The target is a GntR family transcriptional regulator from Lacticaseibacillus. The site combines a helical surface with neighboring strands and loops, and the binder is a nanobody (VHH).

Target sequence: MELTVDFASTVPIYTQIRNAVIQAIADGRLKSSEVLPSVRALGSALGVNYHTVNKAYTQLADEGFITMRRGLGAMVAEQLPAVDPHFEAEVVPQMKALFTEAKVRTVDRQTLVALIDQVYDEGWHH

Starting nanobody: QVQLQESGGGLVQAGGSLRLSCAASGGTRSILAMAWFRQAPGKAREFAAGIWSDDGSTDYEDSVKGRFTISRDNAKNTMYLQMNSLKPEDTAVYYCAASRLFDDLPLSSLEYYDYWGKGTQVTVSS

Here is the predicted structure of the unmutated complex.
């Protein structure tokens, strides 16, 4: 698994790592039950403090995307999280807020649909 | 932030028993392991007992094996150390420790634990 981070971005590094792992899962680059690099190994590879990587892994574990397997390390959850009351209560309103801002900024529907298609049909980087 | 609070220390005669408690709060869902370390006057902090959160398996330092029992009540986020057949050499400050690190280190490794309590004094008189 190959990840990159953008040190110039305003997005926190741990959020970039979290999003990159989710994207790798969505792209099939990380499969269910696949072992992730240790926080120290990934921190070294990315040039970031391993506590920052651990913050991302902790968040991914809290959200159900990864688990810790003793003797193997962090791994993609065998059963990935589904739509649930948390997703409906917390994630859907955030998506609606982003779409509402896009609507006010006169982004047309076709542009938003194209972005959705890109996520579902192809890997999304960045 | 995980916060740890020890209790149950005190003065006891050799051959006696004490039960230490460590209450965990703040971000406890992702705790992967907990342990007791102890520090006698003029000595380094050393491992006494540890327990994994996933399957409850334990490890003990040789000098306490058979006399100390570590356990955890996950519903209360509380770890216990039952100390029986206490000896004067068990006199130490006992520290509760917890790990949320997604690294494959043994329970006995001091570096594995990123959260520490303030400690509780155990004094065993002869």
């Amino acid at each position: 698994m190959e990840l990159t981070v953008d040190f110039a971005s305003t997005v926190p590094i741990y959020t970039q790592i979290r999003n990159a792992v989710i994207q790798a899962i969505a792209d099939g680059r990380l499969k269910s039950s696949e072992v992730l690099p240790s926080v120290r190994a990934l921190g070294s590879a990315l040039g970031v403090n391993y506590h920052t990587v651990n913050k991302a892994y902790t968040q991914l574990a809290d959200e159900g995307f990864i688990t810790m397997r003793r003797g193997l390390g962090a791994m993609v959850a065998e059963q990935l999280p589904a739509v649930d009351p948390h997703f409906e209560a917390e994630v859907v309103p955030q998506m609606k807020a982003l779409f509402t801002e896009a609507k006010v900024r006169t982004v047309d529907r076709q542009t938003l649909v194209a972005l959705i298609d890109q996520v579902y049909d192809e890997g999304w980087h960045h | 932030q995980v916060q740890l609070q020890e209790s149950g220390g005190g003065l006891v005669q050799a051959g006696g028993s004490l039960r230490l408690s460590c209450a965990a709060s703040g971000g406890t869902r992702s705790i992967l392991a907990m342990a007791w370390f102890r520090q006698a006057p003029g000595k380094a902090r050393e491992f006494a007992a540890g327990i994994w959160s996933d399957d409850g398996s334990t490890d003990y330092e040789d000098s306490v094996k058979g006399r100390f029992t570590i356990s955890r009540d996950n519903a209360k986020n509380t770890m216990y150390l039952q100390m029986n057949s206490l000896k004067p050499e068990d006199t130490a400050v006992y520290y509760c420790a917890a790990s949320r690190l997604f690294d494959d280190l043994p329970l006995s490794s001091l570096e594995y634990y990123d959260y520490w309590g303030k400690g509780t004094q155990v004094t065993v008189s002869s």

Residues are numbered sequentially along each chain, not by an antibody scheme. The site's helical residues include R40, Y50, N54, Y57, T58, A61 and D62, while M68, R69 and A74 lie in strands, and R70 and G71 in a loop. All structures and effects on binding described here, however plausible, are computed rather than measured.

The first mutant changes F to Q at position 102, in CDR3. The binder's F102 rests against target Y57, T58, A61, M68 and A74, and its backbone hydrogen-bonds to N54. The mutant ranks lower than the starting design, which is kept. Q102 cannot be placed reliably, but a polar amide is probably a poor substitute for an aromatic ring on this largely nonpolar patch.

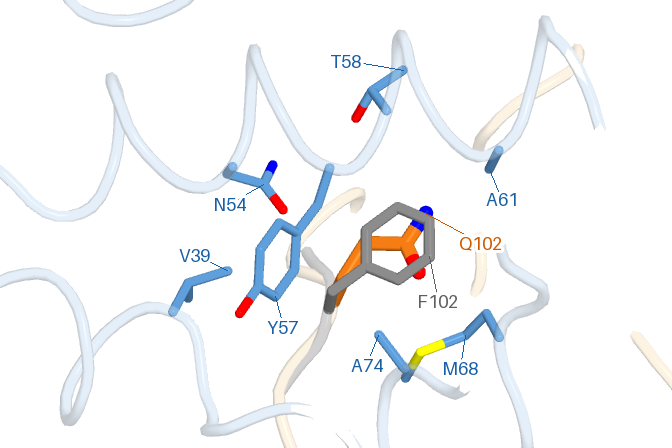
F to Q at position 102, with the old side chain gray, the new one orange, and target residues including Y57, T58, A61 and M68 blue. In every panel, a dashed line is a polar contact in that particular model; the text goes by what most predictions agree on, which may be fewer bonds.

Another mutant changes R to D at position 29, a CDR1 residue with no consistent target contact. Predicted binding is essentially unchanged, and the change is not adopted. D29 finds no steady partner either, although binder D104 now leans on target L72. The charge reversal is likely tolerated because this side chain contributes little here.

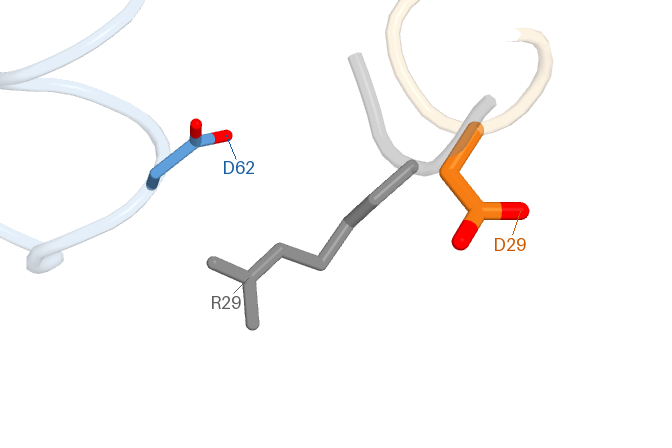
R to D at position 29, shown with target D62.

In CDR3, D becomes E at position 104, where the aspartate only grazes target L72. This mutant ranks higher and becomes the best design so far. E104 hydrogen-bonds to the backbone of target G71, suggesting that the extra methylene brings the carboxylate within reach of the loop. Elsewhere, binder R100 gains a salt bridge to target D62, while F102 loses its contact with target A74.

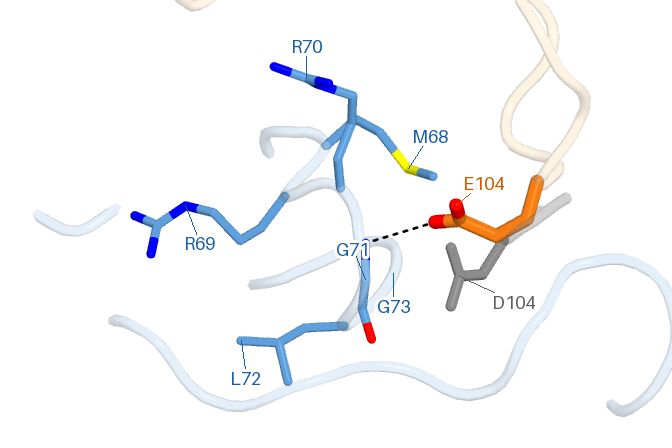
D to E at position 104, beside the target stretch from M68 to G73.

With E104 in place, the next change is D to Y at position 54, in CDR2, where the aspartate forms a salt bridge with target R70. The mutant is predicted to bind far more weakly and is dropped. The tyrosine's placement is uncertain. Losing a negative charge beside an arginine, adding a bulky ring, or both could be responsible.

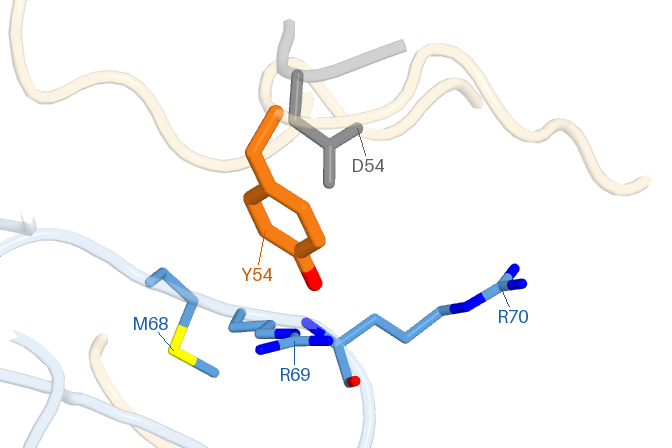
D to Y at position 54, with target M68, R69 and R70.

Next comes R to K at position 100, in CDR3. The arginine pairs with target D62, lies against T58 and makes backbone hydrogen bonds to N54 and T58. The mutant underperforms in silico, so R100 stays. No dependable geometry emerges for the lysine. Since it keeps the positive charge, arginine's longer reach or broad guanidinium group may be what matters.

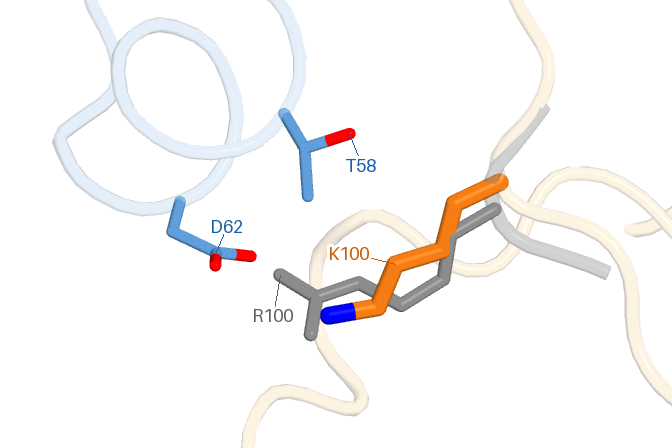
R to K at position 100, with target T58 and D62.

A double mutant changes D to E at position 54 and D to E at position 103. These aspartates form salt bridges with target R70 and R40, respectively. Predicted binding is improved, and both changes are carried forward. E54 now lies along target R69, forms a salt bridge with it and hydrogen-bonds to the backbone of R70. E103 keeps the R40 bridge and adds packing against that residue. Binder S30 also gains contact with target T58 and a backbone hydrogen bond to D62, and F102 reaches target I66. Longer acids may meet these arginines more comfortably, but neither change can be credited alone.

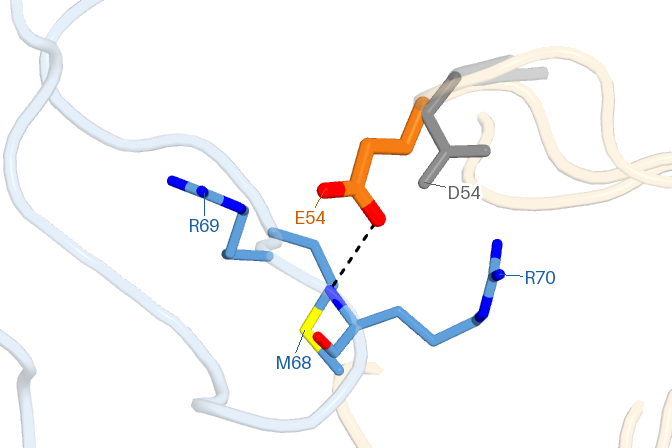
D to E at position 54, with target M68, R69 and R70.

In CDR1, L becomes I at position 32, where the leucine sits against target M68. This mutant outperforms the best design so far in silico and replaces it. I32 touches the same methionine, while binder E104 gains a salt bridge to target R70 and F102 gives up target I66. Branching closer to the backbone may subtly reposition the loops, though the local contact alone does not explain the gain.

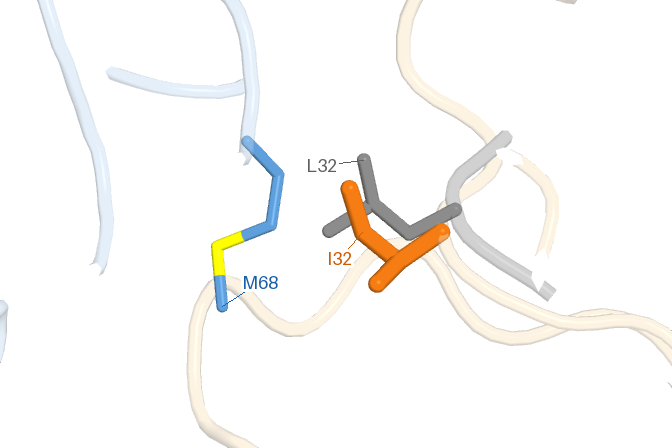
L to I at position 32, next to target M68.

The following mutant changes E to Y at position 103, whose glutamate both rests on target R40 and pairs with its charge. The change is predicted to be harmful, and E103 is retained. The tyrosine merely brushes target V39, Y50 and M68, and binder F102 picks up packing against target N54. These contacts apparently cannot make up for the lost salt bridge.

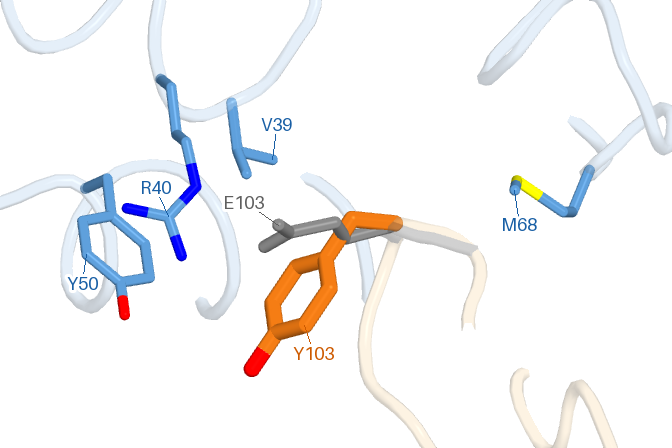
E to Y at position 103, among target V39, R40, Y50 and M68.

Back in CDR1, G becomes R at position 27, where the glycine has only marginal contact with target D62. The change is predicted to be harmless but brings no clear benefit, so G27 remains. R27 settles against D62 without forming a salt bridge, which may be why the complementary charge adds so little.

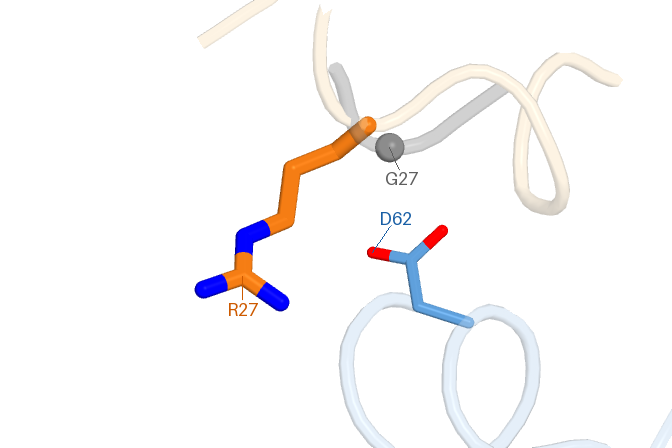
G to R at position 27, near target D62.

Another pairing changes R to I at position 29 and L to W at position 101. In the best design so far, R29 lies against target D62, while L101, in CDR3, only skims target Y50 and N54. The mutant ranks far lower, and neither change is kept. I29 scarcely reaches target A61 and D62, W101 presses against Y50, H51 and N54, and binder S30 loses its contact with target T58. The large indole may displace neighboring loops, or isoleucine may unsettle CDR1, but the effects cannot be separated.

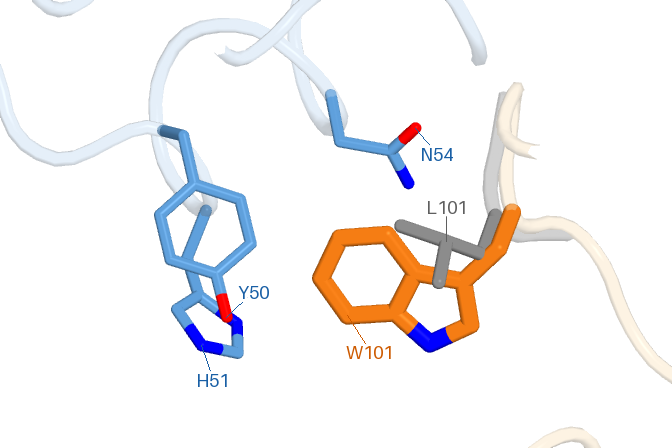
L to W at position 101, with target Y50, H51 and N54.

The next change is F to Y at position 102, where the ring again nestles among target Y57, T58, A61, M68 and A74. Predicted binding is reduced, so phenylalanine stays. Y102 preserves the backbone hydrogen bond to target N54 and most of the packing, but loses A74, and binder E104 loses its bridge to target R70. Together with the glutamine result, this suggests a snug patch that disfavors polar groups, even on an aromatic ring.

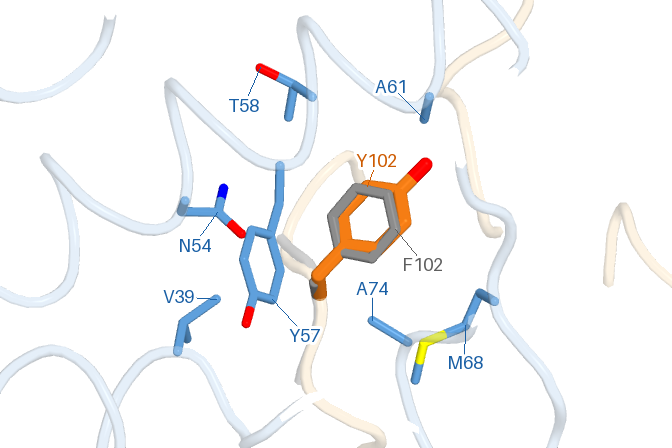
F to Y at position 102, with target residues including N54, Y57, M68 and A74.

A further mutant changes R to T at position 100. The arginine still bridges to target D62, contacts T58 and hydrogen-bonds through its backbone to N54. This mutant underperforms by a wide margin in silico and is discarded. The threonine has no trustworthy modelled position. It lacks both length and charge, which plausibly explains a larger setback than lysine causes.

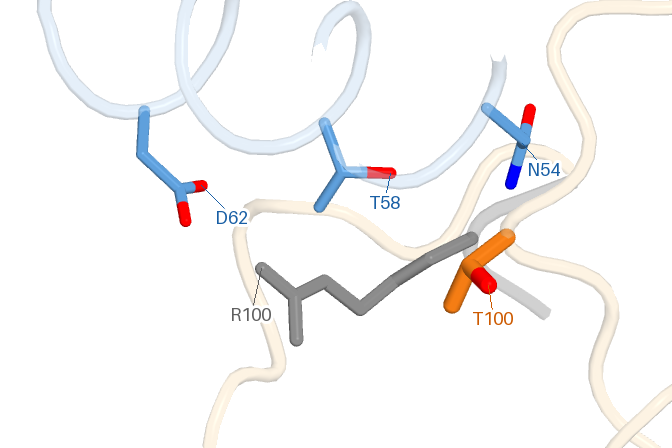
R to T at position 100, with target N54, T58 and D62.

In CDR1, I becomes D at position 32, replacing the side chain that rests on target M68. Predicted binding is greatly reduced, and I32 is kept. The aspartate's contacts are uncertain, but a charge beside methionine would probably have to shed water without gaining a partner. Leucine and isoleucine avoid that cost.

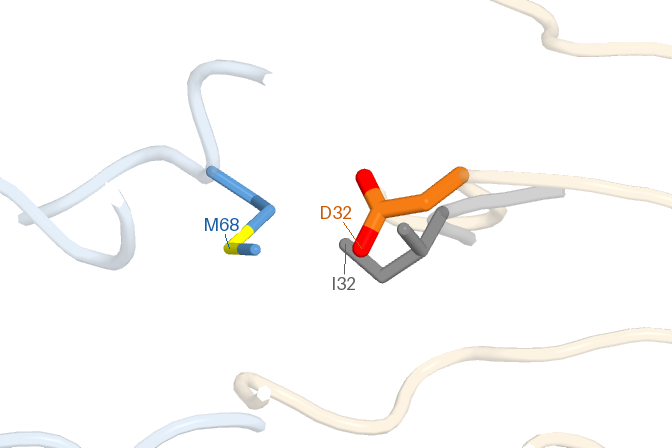
I to D at position 32, next to target M68.

Another double mutant changes R to M at position 29 and E to D at position 54. R29 contacts target D62, while E54 lies along target R69 in a salt bridge. The mutant is predicted to bind more weakly, so both changes are set aside. M29 keeps the D62 contact and adds a backbone hydrogen bond to it. D54 turns to target R70, with packing, a salt bridge and a hydrogen bond to its backbone. Losing R69 is a plausible cause, consistent with the earlier mutant that introduces E54, but methionine could also contribute.

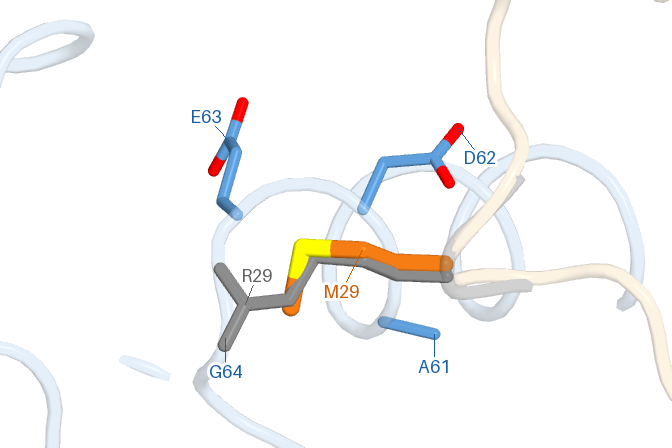
R to M at position 29, beside target A61, D62, E63 and G64.

In CDR2, W becomes D at position 52, where the indole lies against target R70. The change is predicted to be very harmful, and W52 stays. D52 forms a salt bridge with R70, binder L105 and Y112 gain hydrogen bonds to the same arginine, and E54 gains one to target T67. However, binder D55 and S57 lose their bonds to R70, and F102 loses target A74. The tryptophan probably holds R70 in position for its polar partners, a role that another acid cannot fill.

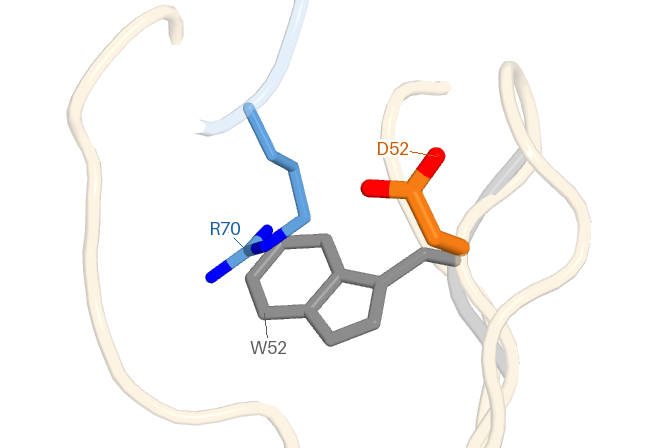
W to D at position 52, with target R70.

The best design overall carries L to I at position 32 and D to E at positions 54, 103 and 104. It ranks far higher than the starting nanobody, and its interface is predicted with moderate confidence.

Final nanobody: QVQLQESGGGLVQAGGSLRLSCAASGGTRSIIAMAWFRQAPGKAREFAAGIWSEDGSTDYEDSVKGRFTISRDNAKNTMYLQMNSLKPEDTAVYYCAASRLFEELPLSSLEYYDYWGKGTQVTVSS

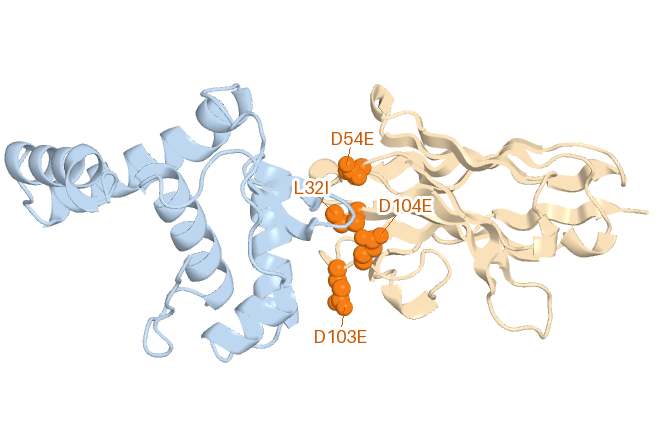
The whole final complex, with the target pale blue, the binder pale orange and the side chains that differ from the start as orange spheres.

The predictions favor a binder with a nonpolar center flanked by well-placed charges. At the center, phenylalanine at 102 covers the target patch around Y57, A61 and M68, and isoleucine at 32 also meets M68. Arginine at 100 pairs with target D62, which binder R29 and S30 also contact. Tryptophan at 52 supports target R70, alongside polar contacts from binder D55 and S57. Glutamate is favored at 104, facing target R70 and G71, and jointly at 54 and 103, facing target R69 and R40.

The same predictions argue against polar groups at 102, an acid at 32 or 52, shorter replacements for R100, tyrosine at 54 or 103, and the combination of I29 with W101. Changing the charge at 27 or 29 alone shows no clear benefit. Every predicted gain comes from adjusting a side chain's length or branching while preserving its chemistry.